# Substitutions in a nanobody against a DUF3791 domain-containing protein

The target was a DUF3791 domain-containing protein from Bacteroidales: MNFEQLCFTTFCVGSLADALKMSAGKVYGMLRSSGILTEYLLPGYEVLHTFSKEYIVDDLISYMKEKGVLE

The starting nanobody, numbered sequentially rather than by an antibody scheme: QVQLQESGGGLVQPGGSLRLSCAASGFTPNFRAMSWVRQAPGEGREWVSTIRITGGTMYYADSVKGRFTIARDNVKNTLYLLMDSLKSDDTAVYYCARGVWTRDALFYWGQGTQVTVSS

Here is the predicted structure of the unmutated complex.
């Protein structure tokens, strides 16, 4: 993970934590255990980081539900 | 797998309008969204707009809000970008993309269509 990917991951985790009213640590754990972090966020960084906060948060919440880590 | 082909680009004067189309052929399982992304010469790709498959919610980059409209035709399997009030800053190659949630493919991309806005 390079510096830009780390910054993007931190941004996504913080934005999700705020939206879901969860701790950042729990959100990070959910993204990692579901594979969303390693198979989606990091490989897709070049495009995903240009998306709006509104969209990327909505997309990640939908994906977390698809993976079963969120109700 | 899926092949995406953009069309409708061209040379237009500032203030002008264009309609971009993206035709899809082949099969794209489990895609959730269709997007337009643009790339100006010497720059990285910049997201423009997205429409979700479920619910049809539309999202726009701040730089294009109020000027561009994303639309889709499910029968023709075609994505559109209606561009009005074009500015020189809109000059770019425009790509359509489909987003998927699979480890094998994150996005399927087209070849792009050139839009040039100049007097």
């Amino acid at each position: 993970m390079n510096f830009e990917q780390l910054c993007f991951t931190t941004f996504c985790v913080g934005s999700l934590a705020d939206a879901l009213k969860m701790s950042a640590g729990k959100v990070y754990g959910m993204l990692r255990s579901s594979g969303i972090l390693t198979e989606y966020l990091l490989p897709g960084y070049e495009v995903l980081h240009t998306f709006s906060k509104e969209y990327i948060v909505d997309d990640l919440i939908s994906y977390m539900k698809e993976k079963g880590v969120l109700e | 797998q899926v092949q995406l082909q953009e069309s409708g680009g061209g040379l237009v004067q500032p203030g002008g309008s264009l309609r971009l189309s993206c035709a899809a052929s082949g099969f794209t399982p489990n895609f959730r969204a269709m997007s337009w992304v643009r790339q100006a010469p010497g720059e990285g790709r910049e997201w423009v707009s997205t429409i979700r498959i479920t619910g049809g919610t539309m999202y726009y980059a701040d730089s294009v809000k109020g000027r561009f409209t994303i639309a889709r035709d499910n029968v023709k399997n075609t994505l559109y970008l209606l561009m009005d009030s074009l500015k020189s800053d809109d000059t770019a190659v425009y790509y359509c993309a489909r987003g998927v949630w699979t480890r094998d493919a994150l996005f399927y991309w087209g070849q792009g269509t050139q839009v040039t806005v100049s007097s």

All structures and effects described here were computed, not measured.

1. The prediction for p.Arg32Tyr with p.Trp101Arg was a large loss of binding. In the parent, CDR1 Arg32 formed a salt bridge with target Asp59, while CDR3 Trp101 lay against target Tyr40, Ser62, Tyr63 and Glu66. The variant could not be placed reliably, so its contacts offered no explanation, and the starting design remained the parent.

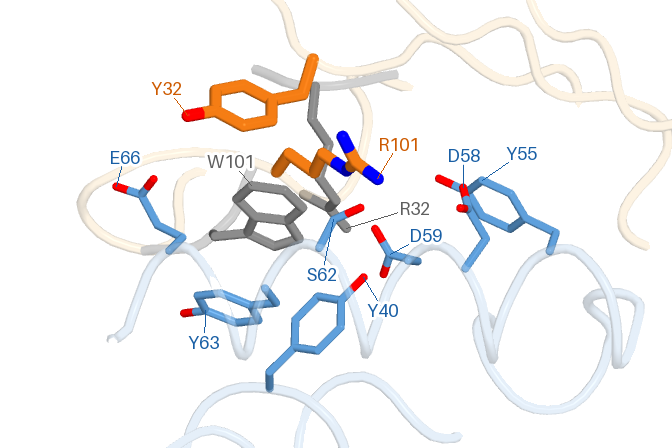
Substitutions p.Arg32Tyr and p.Trp101Arg overlaid on the parent's pose, with old side chains gray, new ones orange and target residues, including Tyr40 and Asp59, blue. These views use one predicted model apiece and draw its polar contacts as dashes; a bond that most other predictions lack is treated as absent in the text.

2. With p.Thr57Lys and p.Trp101His introduced, predicted affinity rose. In CDR2, Lys57 formed salt bridges with target Glu54 and Asp58, where threonine had made no lasting contact. His101 retained packing against target Tyr40 and Tyr63 and hydrogen-bonded to Glu66 as well as Asp59. Either substitution plausibly suited this acidic helix, and both were carried forward.

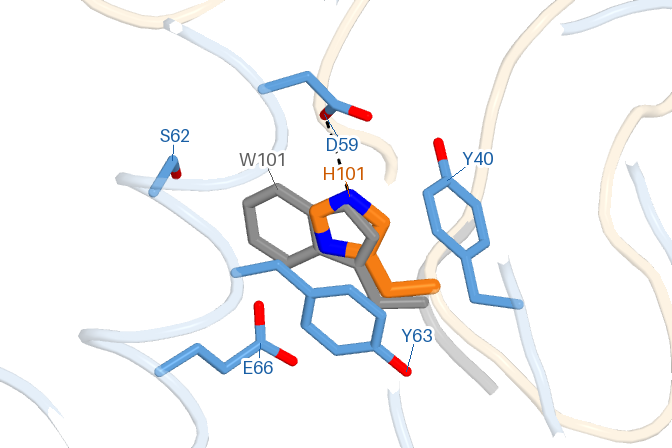
Substitution p.Trp101His among target Tyr40, Asp59, Tyr63 and Glu66.

3. Here p.Arg103Pro with p.Leu106Ile greatly strengthened predicted binding. Pro103 only grazed target Glu39, giving up arginine's salt bridge, and Ile106 rested on target Tyr40 and Pro43 as leucine had. Binder Arg32 and His101 gained packing against target Glu66. Proline and a β-branched residue may have stiffened CDR3 in a favorable shape. This variant became the parent.

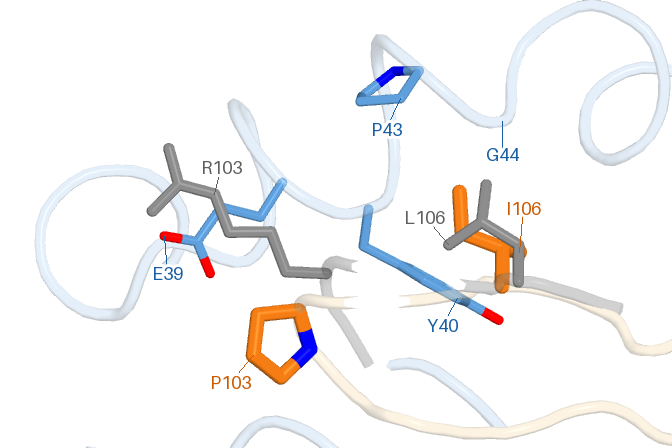
Substitutions p.Arg103Pro and p.Leu106Ile beside target Glu39, Tyr40 and Pro43.

4. The variant carrying p.Thr54Ser and p.Val100Ser was predicted to bind more loosely than the parent. Binder position 54 still made no lasting contact, and position 100 still brushed target Tyr40. Binder Arg32 lost its packing against target Glu66, but nothing at the substituted sites explained the decline. Neither substitution was kept.

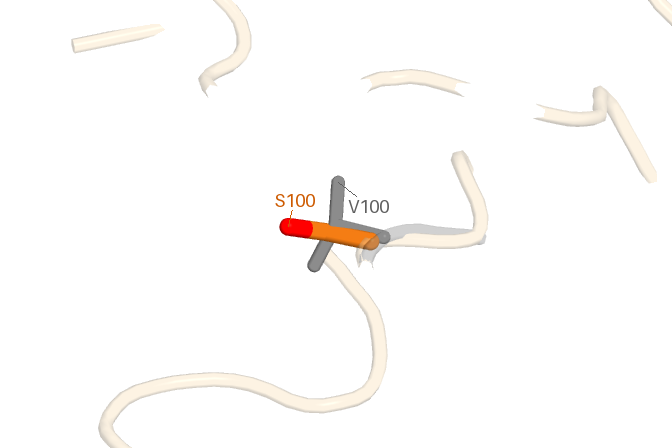
Substitution p.Val100Ser, with no target residue near enough to draw.

5. Combining p.Arg32Tyr and p.Lys57Arg gave a much worse predicted binder. Arg32 had by now paired with target Glu66, whereas Tyr32 only skimmed target Tyr63. Arg57 kept the salt bridge to target Asp58 but not to Glu54, and the pose shifted. Poorer charge pairing probably contributed, and the parent stayed.

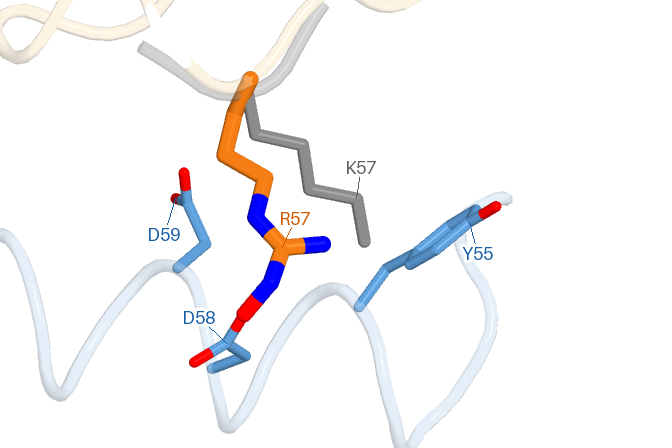
Substitution p.Lys57Arg near target Tyr55 and Asp58, with the parent overlaid on the new pose.

6. With p.Arg52Tyr, p.Tyr59Trp, p.His101Leu and p.Ile106Leu, the binder was expected to bind far more weakly than the parent. The replaced side chains had supplied hydrogen bonds: Arg52 to target Ser62, Tyr59 to target Asp58, and His101 to target Asp59 and Glu66. Their removal may have mattered, but no dependable pose emerged to show it. The set was dropped.

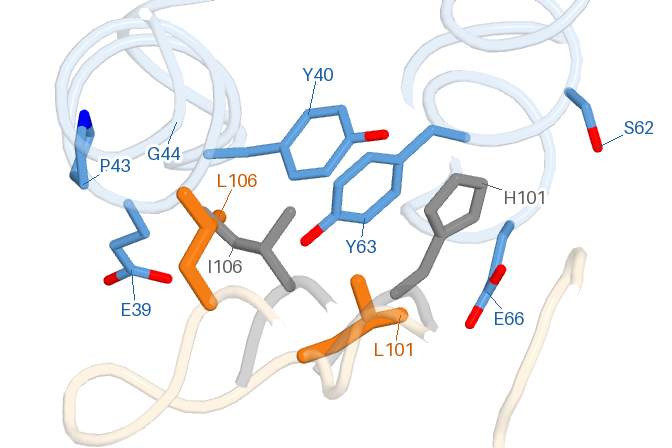
Substitutions p.His101Leu and p.Ile106Leu with target Tyr40, Pro43, Tyr63 and Glu66.

7. The prediction for p.Lys57Arg with p.Tyr59Lys was a large loss. The parent's Tyr59 had laid its ring against target Glu54, Tyr55 and Asp58. The variant's placement was uncertain, but extra positive charge beside these acids was apparently not enough to compensate for the changes. The parent was retained.

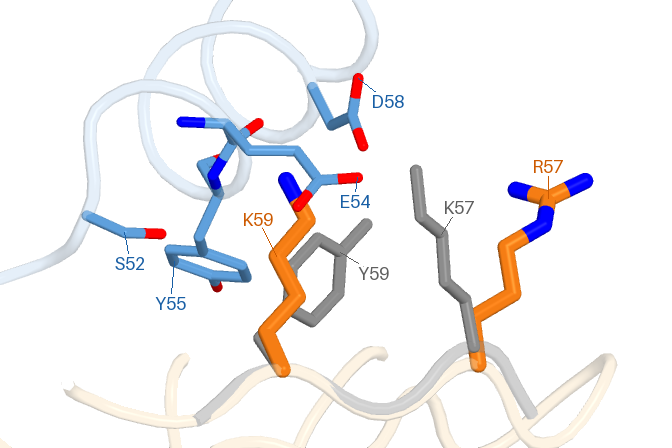
Substitutions p.Lys57Arg and p.Tyr59Lys overlaid on the parent's pose, near target Glu54, Tyr55 and Asp58.

8. With p.His101Arg and p.Ile106Leu introduced, computed affinity fell sharply. Arg101 paired with target Glu66 and still met Tyr63, but lacked histidine's contacts with target Tyr40 and Asp59. Leu106 kept isoleucine's partners, while binder Arg32 lost packing against target Glu66. The contacts pointed toward position 101 without isolating it, and both substitutions were discarded.

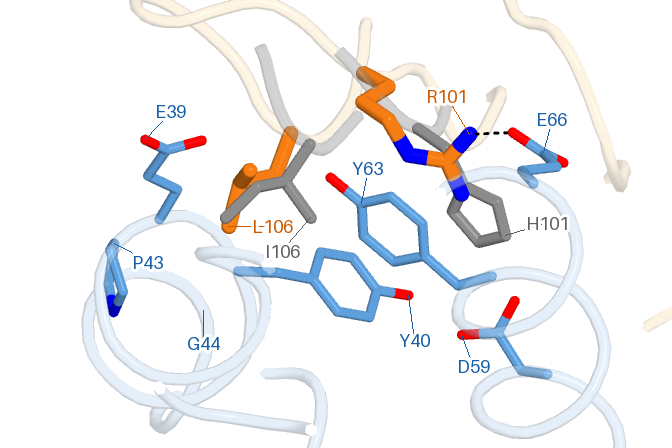
Substitutions p.His101Arg and p.Ile106Leu with target Tyr40, Pro43, Asp59 and Glu66.

9. Here p.Gly55Asp, p.Gly99Leu, p.Val100Ser and p.Asp104Glu together raised predicted binding. Leu99 in CDR3 settled against target Tyr55, where glycine had made no lasting contact. Binder positions 55 and 104 remained unengaged, position 100 still brushed target Tyr40, and Arg32 lost packing against target Glu66. Covering the tyrosine ring was the likeliest benefit, though it was not tested alone. All four entered the parent.

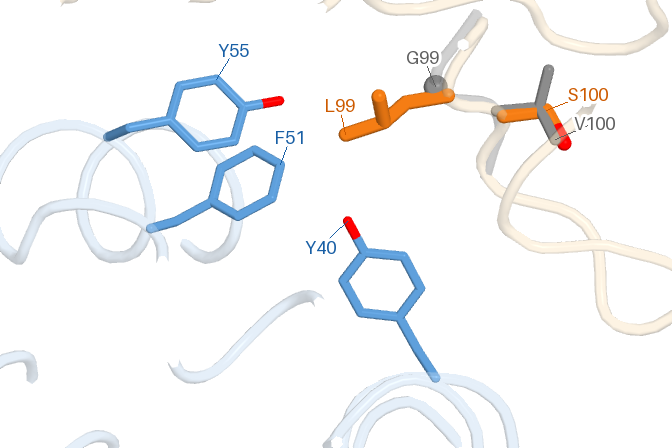
Substitutions p.Gly99Leu and p.Val100Ser near target Tyr40, Phe51 and Tyr55.

10. The variant carrying p.Lys57Thr and p.His101Asn was modelled as binding far more loosely than the parent. Thr57 forfeited the salt bridges to target Glu54 and Asp58. Asn101 still hydrogen-bonded to target Glu66 but lost Asp59, Tyr40 and Tyr63. Both the missing charge and the missing ring could have contributed, and neither substitution was kept.

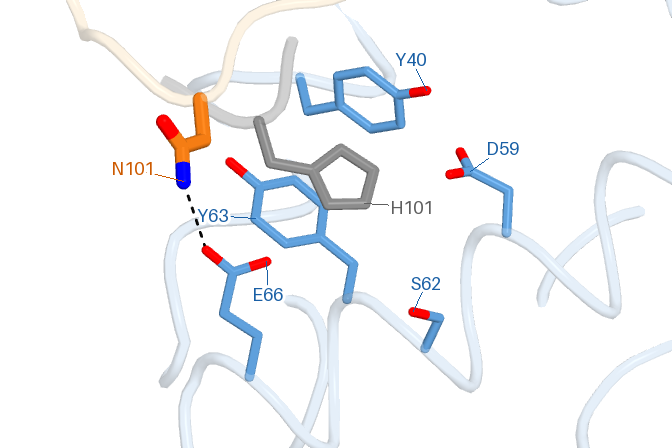
Substitution p.His101Asn among target Tyr40, Asp59, Tyr63 and Glu66.

11. Combining p.Phe31Asn and p.Ala33Asp was predicted to be roughly neutral. Binder position 31 stayed out of stable contact. Asp33 packed against and hydrogen-bonded to target Tyr55, which alanine had only grazed, but brought a negative charge close to target Asp59. Repulsion may have offset the new contacts. The parent stayed.

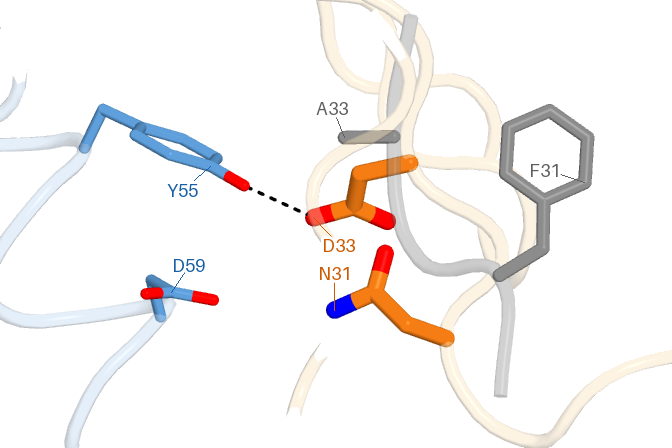
Substitutions p.Phe31Asn and p.Ala33Asp with target Tyr55 and Asp59.

12. With p.Arg32Tyr and p.His101Arg, the binder was expected to bind about as strongly as the parent. Tyr32 traded the salt bridge to target Glu66 for a hydrogen bond to target Tyr40. Arg101 left that tyrosine but paired with target Asp59 and Glu66, perhaps taking over the role of Arg32. The same residues had fared very poorly in variant 1, so the surrounding sequence seemed to matter. The parent was unchanged.

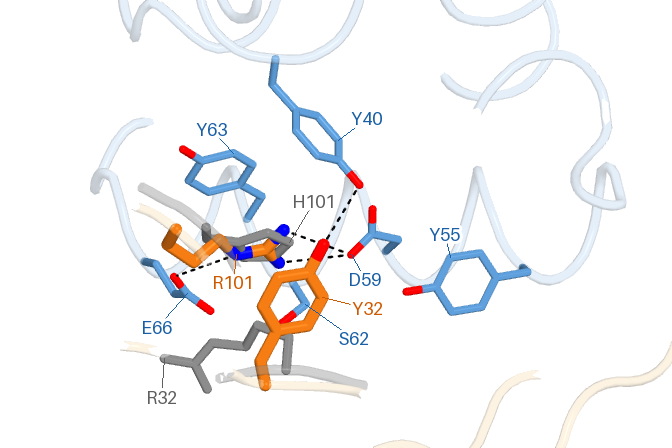
Substitutions p.Arg32Tyr and p.His101Arg near target Tyr40, Asp59 and Glu66.

13. The prediction for p.Ser35Thr with p.Tyr59Asn was a large loss. Thr35 lost serine's glancing contact with target Phe51, and Asn59 kept none of tyrosine's contacts. Binder Trp47 also lost its backbone hydrogen bond to target Thr50, and binder Phe107 left target Leu48 and Phe51, suggesting a wider loosening. The pair was dropped.

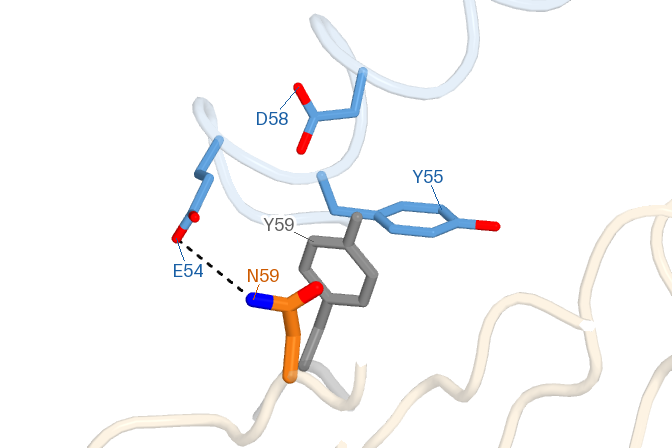
Substitution p.Tyr59Asn beside target Glu54, Tyr55 and Asp58.

14. With p.Asn30Ser and p.His101Arg introduced, predicted affinity fell. Ser30 lacked asparagine's hydrogen bond to target Glu66. Arg101 formed salt bridges with target Asp59 and Glu66 but left Tyr40, and binder Phe107 came off target Phe51. Variant 12 had tolerated similar losses, so placing Arg101 near the retained Arg32 may have been unfavorable. Neither substitution was kept.

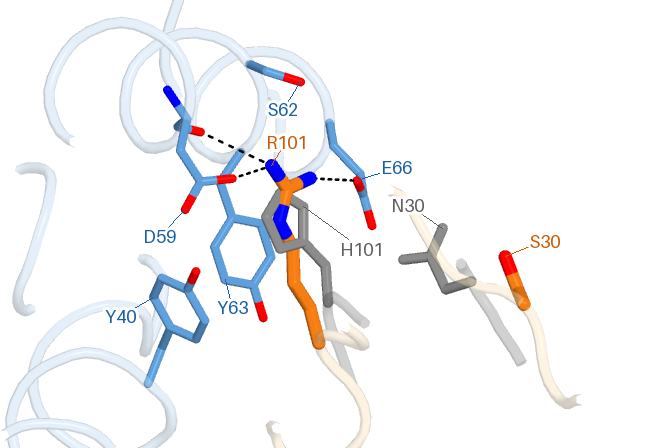
Substitutions p.Asn30Ser and p.His101Arg with target Asp59, Tyr63 and Glu66.

15. Combining p.Asn30Tyr, p.Arg32Tyr, p.His101Ile and p.Ile106Phe gave a much worse predicted binder. The set replaced the polar partners of target Glu66 and enlarged the side chain facing target Tyr40 and Pro43. Without a trustworthy pose, the cause remained open. The parent was retained.

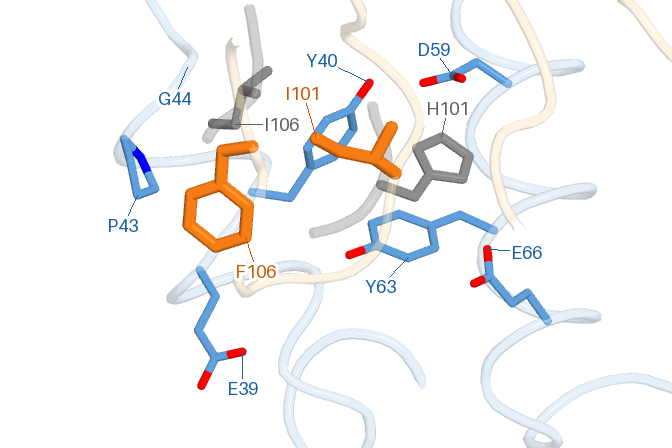
Substitutions p.His101Ile and p.Ile106Phe with target Tyr40, Pro43 and Glu66.

16. With p.Tyr59His and p.Phe107Met, the binder was expected to bind far more weakly than the parent. His59 left target Glu54, Tyr55 and Asp58 and merely brushed target Thr50. Met107 met target Gly44 and Val47 but no longer Leu48 or Phe51. Binder Trp47 lost its backbone hydrogen bond, and Lys57 its pairing with target Glu54. The original rings may have helped seat the binder, and both stayed.

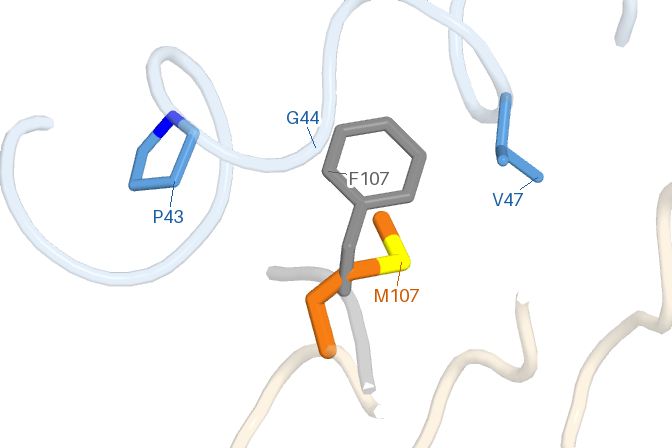
Substitution p.Phe107Met near target Gly44 and Val47, with the parent overlaid on the new pose.

17. Here p.Asn30Tyr, p.Tyr59Phe, p.His101Lys and p.Pro103Tyr greatly lowered predicted binding. Tyr30 lost the hydrogen bond to target Glu66, and Phe59, lacking a hydroxyl, lost that to target Asp58. Lys101 held only target Glu66, while Tyr103 lay against target Glu39 as proline had. Lost hydrogen bonds and packing seemed to outweigh new salt bridges from binder Arg32 and Arg52. The set was discarded.

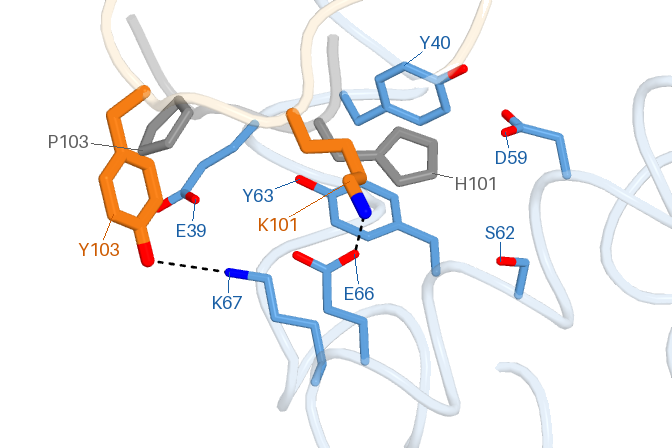
Substitutions p.His101Lys and p.Pro103Tyr near target Glu39, Tyr63 and Glu66.

18. The variant carrying p.Thr50Ser, p.Tyr59Asp, p.Thr102Glu and p.Phe107Tyr was predicted to bind far more loosely than the parent. Binder Thr50 and Tyr59 had rested on target Tyr55, and Phe107 on a hydrophobic patch. Adding acids opposite an acidic surface was plausibly unfavorable, but no reliable structure could confirm this. The parent stayed.

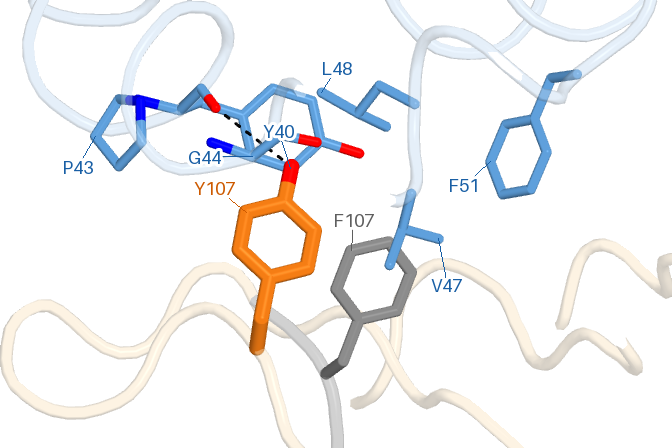
Substitution p.Phe107Tyr beside target Val47, Leu48 and Phe51.

19. The prediction for p.Arg52Asn with p.Ile106Trp was a large loss. Asn52 gave up arginine's light contacts with target Tyr55 and Asp58. Trp106 lay against target Glu39 and Tyr40 rather than Tyr40 and Pro43, and neighboring binder Phe107 lost target Phe51 and gained Gly44. The bulky indole may have displaced this end of CDR3. Neither substitution was kept.

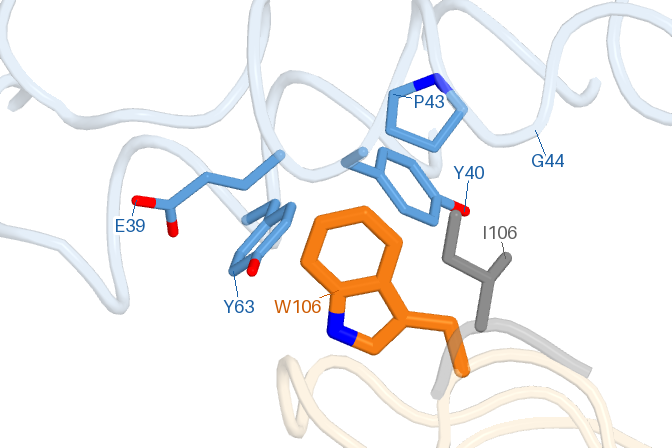
Substitution p.Ile106Trp near target Glu39, Tyr40 and Pro43.

The best design was variant 9, predicted to bind far better than the start, with a confidently modelled interface. It carried p.Gly55Asp, p.Thr57Lys, p.Gly99Leu, p.Val100Ser, p.Trp101His, p.Arg103Pro, p.Asp104Glu and p.Leu106Ile.

Its sequence was: QVQLQESGGGLVQPGGSLRLSCAASGFTPNFRAMSWVRQAPGEGREWVSTIRITDGKMYYADSVKGRFTIARDNVKNTLYLLMDSLKSDDTAVYYCARLSHTPEAIFYWGQGTQVTVSS

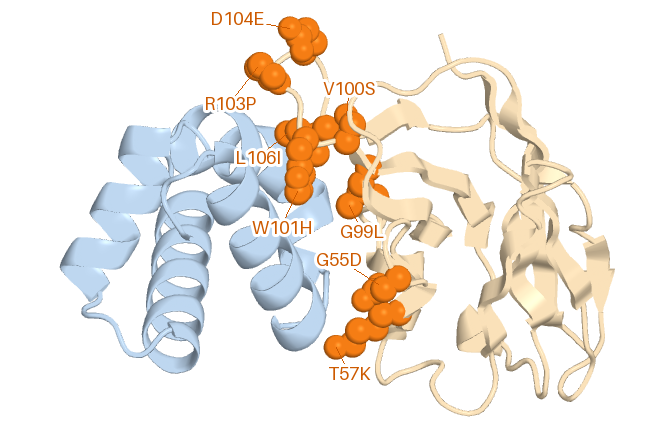
The final complex, with the target pale blue, the binder pale orange and side chains differing from the start as orange spheres.

The predictions favored a binder that met the target's acids with positive charges and hydrogen-bond donors while covering its tyrosines. Lys57 paired with target Glu54 and Asp58, and Asn30 and Arg32 engaged target Glu66. Tyr59 and His101 each combined ring packing with hydrogen bonding. Nonpolar contact came from Leu99 and Thr50 on target Tyr55, Ile106 on target Tyr40 and Pro43, and Pro103 on target Glu39. Phe107 and framework Trp47 and Trp109 supplied aromatic cover around target Val47, Leu48 and Phe51.

Because substitutions always came in groups, individual preferences remained inferences. Every variant that replaced binder Tyr59, Lys57, Ile106 or Phe107 was predicted to bind far worse, and arginine matched histidine at position 101 only alongside Tyr32 in the last parent. The predictions thus favored keeping those residues, holding position 106 to a compact branched side chain, and avoiding both purely aliphatic residues at 101 and new acids directly facing the target's carboxylates.